# Fitting a minibinder to a methyltransferase surface

How can a helical binder cover nonpolar side chains while satisfying the charges and backbone groups scattered among them? That is the problem posed by this patch of loops and strands on a bacterial SAM-dependent methyltransferase. All structures and binding outcomes here are computed predictions, with no measurements behind them.

Target sequence: MARHFQDRSGEDSGNVKLHAPATRRNRDAILEVLRQVLPHEGILLEVASGTGEHAAWMAPQLLPLVWQPSDADPAMRASIAAHSEEANSPNIMPPLNLEVHSDLWPLSRADALFCCNLLHIAPWTACEALMNGAARTLSPGGLLVIYGPFKRSGEHTAPSNAAFDRQLREENAAWGVRDLEAVTSKASLAGLELRDVIEMPANNLSLVFTRT

Starting binder, 94 residues: MTKEEFKEIFEDFFDFFIEKAEKIEKNGLKKYSKSQVKAIISALIKRFSAYGDYIDELYQEEYDDADDKDEIEELKEKRKEILEELLEKYKEKE

Computed backbone of the complex, before any changes:
Amino acid sequence: MARHFQDRSGEDSGNVKLHAPATRRNRDAILEVLRQVLPHEGILLEVASGTGEHAAWMAPQLLPLVWQPSDADPAMRASIAAHSEEANSPNIMPPLNLEVHSDLWPLSRADALFCCNLLHIAPWTACEALMNGAARTLSPGGLLVIYGPFKRSGEHTAPSNAAFDRQLREENAAWGVRDLEAVTSKASLAGLELRDVIEMPANNLSLVFTRT
Amino acid sequence: MTKEEFKEIFEDFFDFFIEKAEKIEKNGLKKYSKSQVKAIISALIKRFSAYGDYIDELYQEEYDDADDKDEIEELKEKRKEILEELLEKYKEKE
Repeated sequence: MARHFQDRSGEDSGNVKLHAPATRRNRDAILEVLRQVLPHEGILLEVASGTGEHAAWMAPQLLPLVWQPSDADPAMRASIAAHSEEANSPNIMPPLNLEVHSDLWPLSRADALFCCNLLHIAPWTACEALMNGAARTLSPGGLLVIYGPFKRSGEHTAPSNAAFDRQLREENAAWGVRDLEAVTSKASLAGLELRDVIEMPANNLSLVFTRT
Repeated sequence: MTKEEFKEIFEDFFDFFIEKAEKIEKNGLKKYSKSQVKAIISALIKRFSAYGDYIDELYQEEYDDADDKDEIEELKEKRKEILEELLEKYKEKE
């Protein structure tokens, strides 16, 4: 249940597009945050792009910023490529094969990073790996934006998040809704300073870190 | 790695970049402002430069062990110079 991408909706065998229902619910709010915090131009690296629906919907609205999607799963990369082809926007790059735990990411520099819904559906080690990779990839002043559910001071911010956290741990003991303060501590150790915590619909947050 | 293998990677790298950039310029004349097209291409050049640096790091041990090590280093630097010249061409506006 970690990713609800096992069946492609609405398409036959010749089209490998996958869909994540959460994307429609969060894309407008996320786009608003990205417009406010991202540079006008440059390279945005998306870590764990999943189905590719965020890139396909948002990148055309953020021109001239170049959107670089990525995912470690080849089925996701095929879905990303298919959504990107349909969007037909000049600023979406082909997906990179990026495993967050790798010591060498397939892009050495980016002006900003975006990561949606990774930290709670991956082992906790993914948090440190993401922060270290972001610090290596960003120049000083560059931004990392992370969207997802979080606990604050050890407490869930809503009963629905607590239920979701329980469901995640039942599926995989290494998964779970992460504590904002623990994530911030890992970021600080990697040289990323928490700049903003932005409240989002559905009891989610957008965290904005800056590379120091 | 041989010099010929490195040259092939080098040429494939530039062929892909040139094809992408030409498509963006051609289509951009119909849909986007000149400043938008220039900014996209400038970002694309930087993205390919960053990817080239990744390739160099990925193959660094093979470069260090190559019989043609000095020539491979010259080709690596030439790639960087060409990308810098292209970046200068496109970044001066906006």

Each design makes its changes to the running best binder, initially the starting design.

## Helix 2 and the neighboring helix 1

Binder Ala39 rests against target Glu41 and Pro64. Is binding gained or reduced with Ala39Gly?

Prediction: Gained, and the change is kept. Gly39 only grazes those residues, while binder Phe16 meets target Met93 and binder Ala50 gains a backbone-to-backbone hydrogen bond with target Ser108. Removing the methyl group may let the helix settle differently.

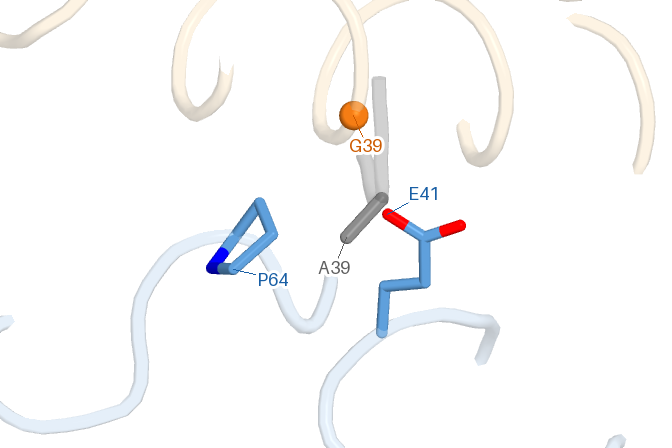
Ala39Gly is shown with the old residue in gray, the new in orange, and target Glu41 and Pro64 in blue. Each close-up shows one of several predicted models, with close polar atoms joined by dashes; only those that persist from model to model count as bonds in the text.

Binder Lys20 brushes target Pro90, Ile92 and Met93, and binder Ala43 sits against target Gly42 and Val66. How does the Lys20Arg/Ala43Ser design bind compared with the running best?

Prediction: Far more weakly. No reliable bound arrangement emerges, so contacts cannot explain the loss.

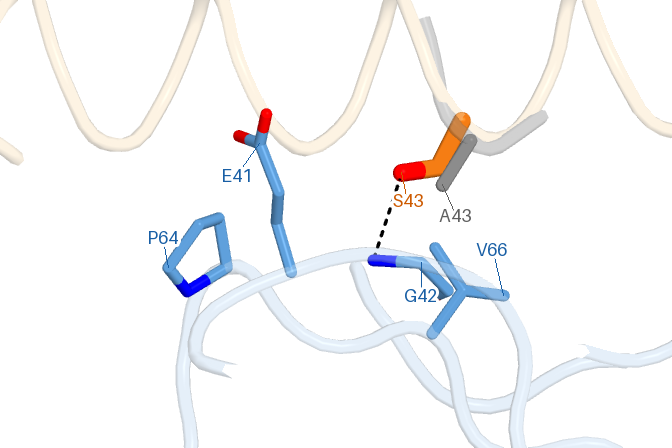
Ala43Ser is shown with target Glu41, Gly42, Pro64 and Val66.

Binder Tyr51 lies against target Phe5 and Leu96, and binder Ala43 against target Gly42 and Val66. Would Ala43Ser/Tyr51Arg bind better or worse than the running best?

Prediction: Much worse. Ser43 hydrogen-bonds to the target backbone at Gly42, and Arg51 does so at Pro106. However, the tyrosine's packing disappears and binder Phe48 leaves target Met93, nonpolar losses that the new bonds may not repay.

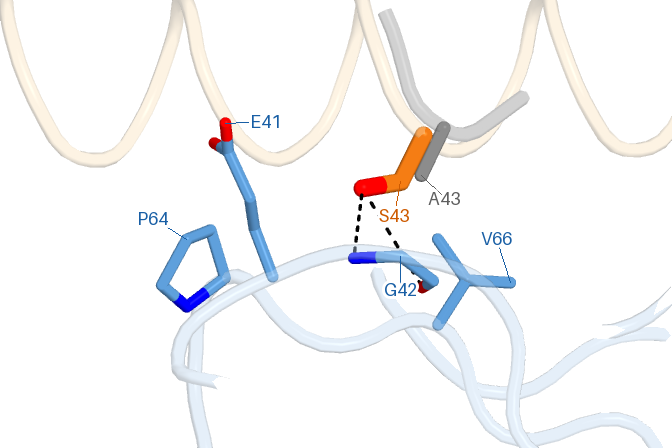
Ala43Ser appears beside target Glu41, Gly42, Pro64 and Val66.

Is Lys20Arg/Tyr51Arg likely to hurt the interaction, given the lysine's light contact around target Pro90 and the tyrosine's with target Phe5 and Leu96?

Prediction: Yes, severely. Arg20 meets target Pro90 and bonds to the backbone of target Ile92, while Arg51 bonds to that of target Pro106. Binder Phe48 again leaves target Met93. In this combination, Arg51 seems not to replace the ring's packing.

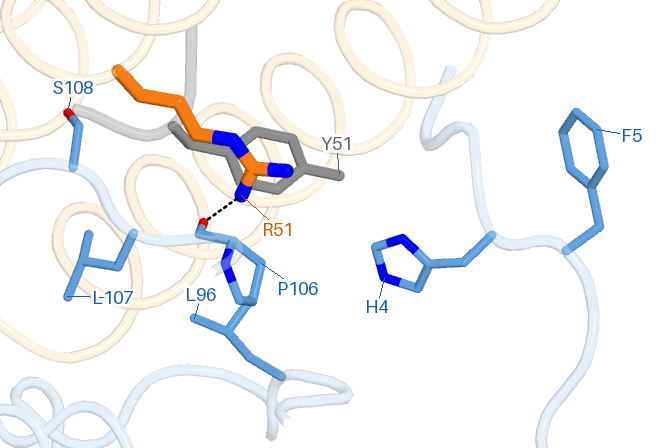
Tyr51Arg is shown with target His4, Phe5, Leu96, Pro106, Leu107 and Ser108.

Binder Ile41 has no lasting target contact, whereas binder Ala43 touches target Gly42 and Val66. Would Ile41Tyr/Ala43Ser bind any differently from the running best?

Prediction: Yes, far more weakly. Tyr41 finds no steady partner, and Ser43 bonds to the target backbone at Gly42 and Pro64. Helix 1 gains contacts, but binder Phe48 loses target Met93, and binder Ala50 loses target Leu107 and the backbone-to-backbone bond to Ser108. This suggests an unfavorable shift, which either change could cause.

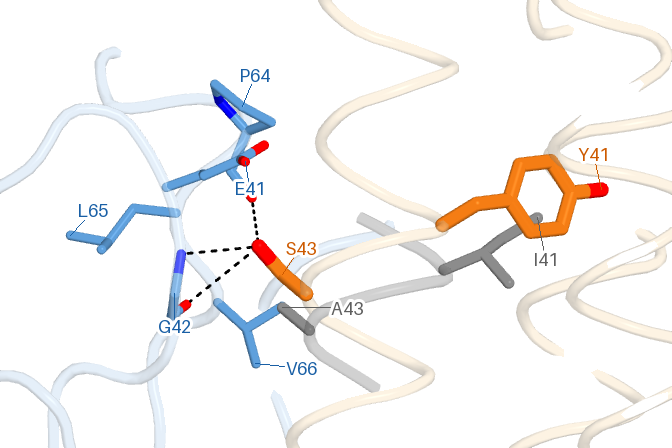
Ile41Tyr/Ala43Ser is shown with target Glu41, Gly42, Pro64, Leu65 and Val66.

## The target loop from Asp103 to Arg109

Binder Glu61 has no steady target partner, Lys20 skims the target around Pro90, and Tyr51 covers target Phe5 and Leu96. Is binding gained or reduced with Lys20Arg/Tyr51Arg/Glu61Lys?

Prediction: Gained, and all three changes are carried forward. Lys61 forms a salt bridge with target Asp103. Arg20 bonds to the target backbone at Pro90 and Ile92, and Arg51 at Pro106, now also lying along target Leu96 and Leu107. Only Glu61Lys separates this design from the much poorer Lys20Arg/Tyr51Arg, so it makes the difference here, probably by turning repulsion from Asp103 into attraction. Binder Phe48 still loses target Met93, so that contact appears dispensable.

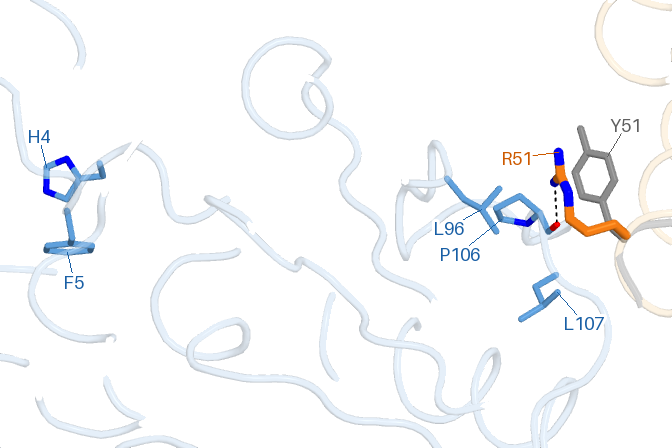
Tyr51Arg is shown with target His4, Phe5, Leu96, Pro106 and Leu107.

Binder Ala50 nestles against target Leu107 and Arg109, its backbone bonded to Ser108, while binder Tyr54 spans target Leu104, Trp105 and Pro106. Would Ala50Arg/Tyr54Phe bind better or worse than the running best?

Prediction: Far worse. Arg50 retains only target Arg109, Phe54 loses target Trp105, and binder Arg51 and Glu57 lose packing. A bulky cation beside Arg109 may push the loop away, though the missing tyrosine hydroxyl could also matter.

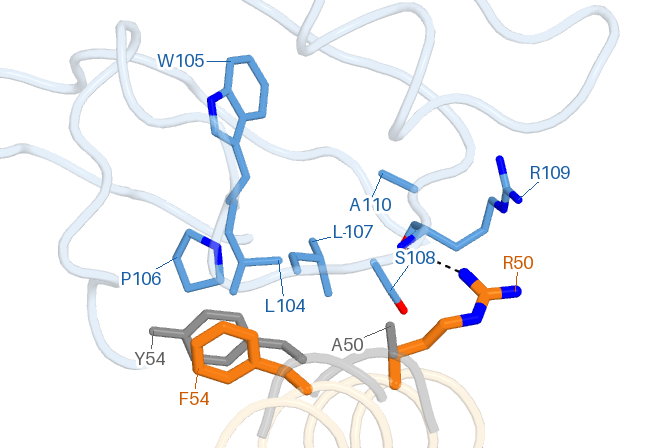
Ala50Arg/Tyr54Phe is shown with target residues Leu104 through Ala110.

## Around target Pro64 and Pro90

Binder Gln36 touches target Leu63, Gly39 grazes target Glu41 and Pro64, and Ala43 faces target Gly42 and Val66. Is Gln36Asn/Gly39Ala/Ala43Arg likely to hurt the interaction?

Prediction: Yes, greatly, and the binder has no dependable placement. Arginine may be too large for position 43, and restoring Ala39 undoes an earlier gain, but the effects cannot be separated.

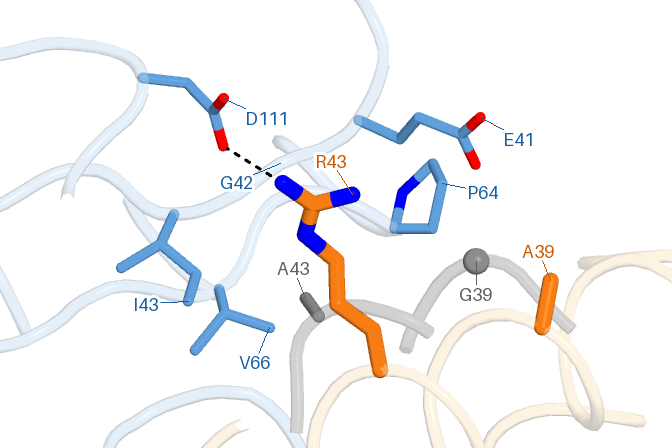
Gly39Ala/Ala43Arg is shown with target Glu41, Gly42, Ile43, Pro64, Val66 and Asp111.

Binder Ile24 leans on target Pro90, and binder Glu57 on target Leu104. Would Ile24Glu/Glu57Asp bind any differently from the running best?

Prediction: Yes, much more weakly, with no trustworthy complex to inspect. Plausibly, a carboxylate suits the nonpolar proline ring poorly, or the shorter aspartate cannot reach the leucine.

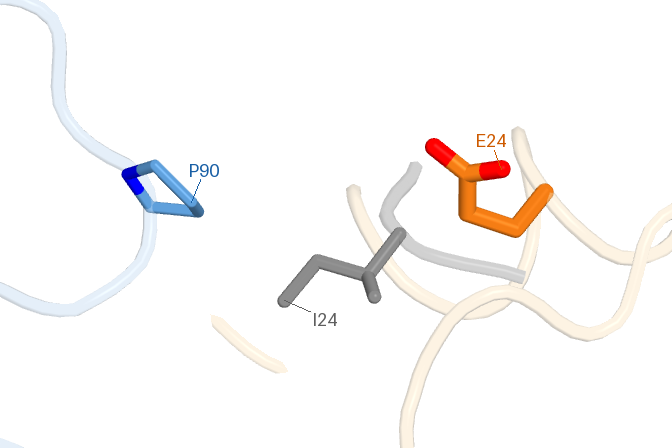
Ile24Glu is laid onto the earlier design's pose beside target Pro90.

Binder Arg20 bonds to the target backbone at Pro90 and Ile92. Binder Ala43 fits against target Gly42 and Val66, and Ala50 against target Leu107 through Arg109. How does Arg20Ala/Ala43Val/Ala50Gln bind compared with the running best?

Prediction: Far more weakly, and its position on the target is uncertain. Losing the arginine's hydrogen bonds or crowding either alanine site could be responsible.

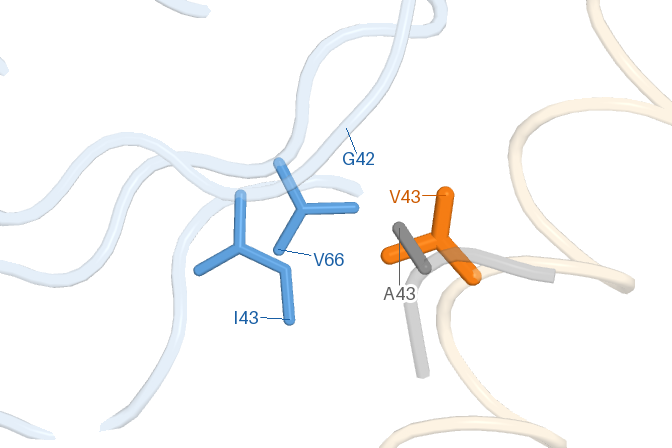
Ala43Val is shown with target Gly42, Ile43 and Val66.

## The contact face and the helices supporting it

Neither binder Phe13 nor Asn27 touches the target consistently. Is binding gained or reduced with Phe13Ala/Asn27Glu?

Prediction: Gained, and both changes join the running best. The new residues also lack steady target partners, so contacts do not explain the improvement.

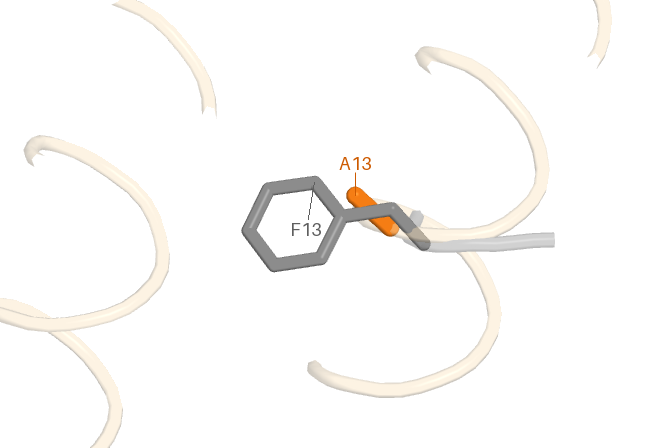
Phe13Ala is shown with no target residue near enough to draw.

Binder Phe6 makes no regular target contact, and binder Ala43 still meets target Gly42 and Val66. How does Phe6Ile/Ala43Ser bind compared with the running best?

Prediction: More tightly, and both changes are kept. Ile6 has no steady partner, while Ser43 preserves the packing and bonds to the backbone of target Gly42. Binder Arg47 regains target Ile43, and target Ser108 bonds to binder Glu57 and the Tyr54 backbone instead of Ala50. Ser43 also appears in three much poorer designs, so its value seems to depend on the surrounding sequence, and it cannot take sole credit.

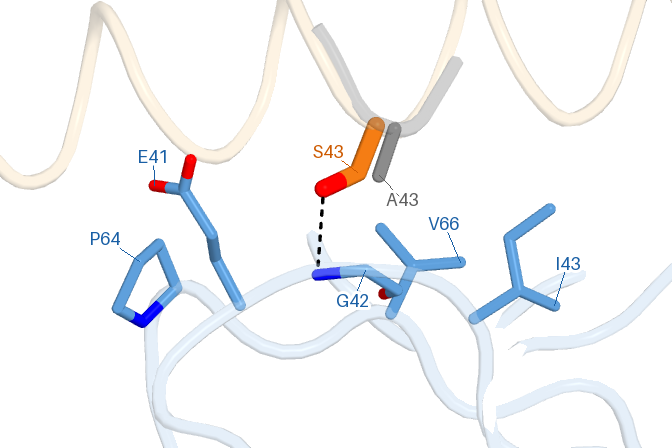
Ala43Ser is shown with target Glu41, Gly42, Ile43, Pro64 and Val66.

Binder Lys23 just reaches target Asn88, while binder Arg51 lies along target Leu96 and Leu107 and bonds to the Pro106 backbone. Would Lys23Leu/Arg51Trp bind better or worse than the running best?

Prediction: Much worse. Neither new residue holds a target contact, and binder Ala50 loses target Leu107. The rigid indole probably cannot reproduce arginine's flexible stem and hydrogen-bonding tip, although Lys23Leu may contribute.

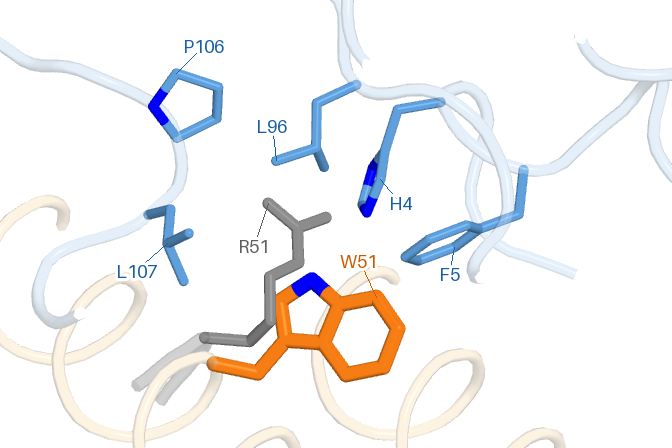
Arg51Trp is shown with target His4, Phe5, Leu96, Pro106 and Leu107.

Binder Phe17, in helix 1, and Ile82, in helix 3, lack persistent target contacts. Is Phe17Tyr/Ile82Val likely to hurt the interaction?

Prediction: Yes, badly. Neither replacement engages the target, yet target Ser108 trades its bonds with binder Tyr54 and Glu57 for one with Ala50. Altered packing within the binder may be felt at the interface.

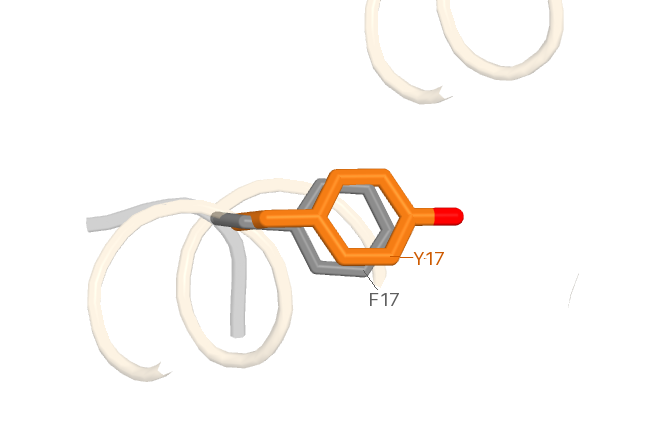
Phe17Tyr is shown with no target residue close enough to include.

Binder Arg47 rests on target Ile43 and Met93 and hydrogen-bonds to target Gln68, while binder Phe17 has no steady partner. Would Phe17Tyr/Arg47Ala bind any differently from the running best?

Prediction: Yes, more weakly. Ala47 keeps only target Ile43, and binder Glu57 loses its bond to target Ser108. Tyr17 now touches target Met93, perhaps partly offsetting the arginine's removal.

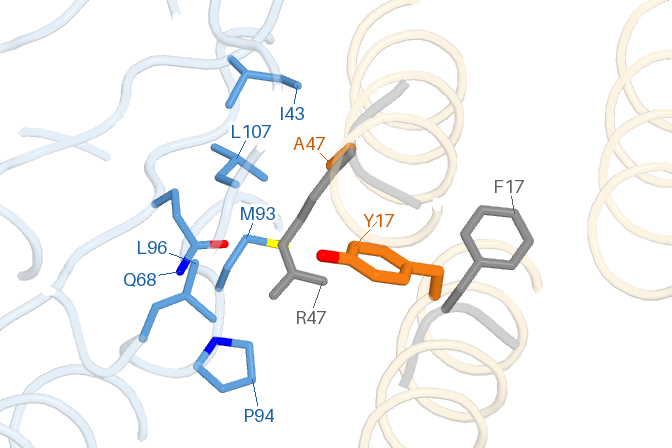
Phe17Tyr/Arg47Ala is shown with target Ile43, Gln68, Met93, Pro94, Leu96 and Leu107.

## The whole interface

The overall best design carries Phe6Ile/Phe13Ala/Lys20Arg/Asn27Glu/Ala39Gly/Ala43Ser/Tyr51Arg/Glu61Lys. It is predicted to bind far better than the start, with a confidently modelled interface.

Final sequence: MTKEEIKEIFEDAFDFFIERAEKIEKEGLKKYSKSQVKGIISSLIKRFSARGDYIDELYQKEYDDADDKDEIEELKEKRKEILEELLEKYKEKE

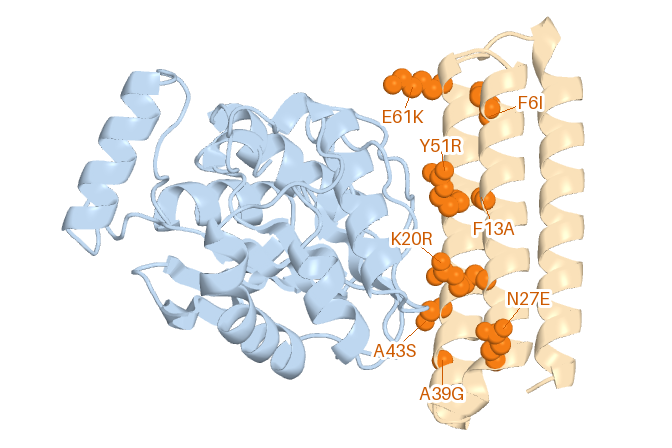
The final complex shows the target in pale blue, the binder in pale orange, and side chains that differ from the start as orange spheres.

The predictions favor an interface carried mainly by binder helix 2, with small residues where it approaches closely: glycine at 39, alanine at 50, and alanine or, in a suitable background, serine at 43. Binder Arg47 and Arg51 combine packing with hydrogen bonds, the latter favored only in designs that also have Lys61, and binder Tyr54 covers target Leu104 through Pro106. Binder Lys61, Lys46 and Asp53 supply opposite charges for target Asp103, Asp111 and Arg109, respectively.

Alongside, the models favor binder Arg20 reaching the target backbone, and binder Phe16, Ile24, Tyr32, Ile40 and Leu44 covering the nonpolar surface around target Leu63, Pro90 and Met93. Although the evidence comes from combined changes, the predictions argue against bulk at binder positions 43 and 50, an acid at 24, tryptophan at 51, and trimming Arg47.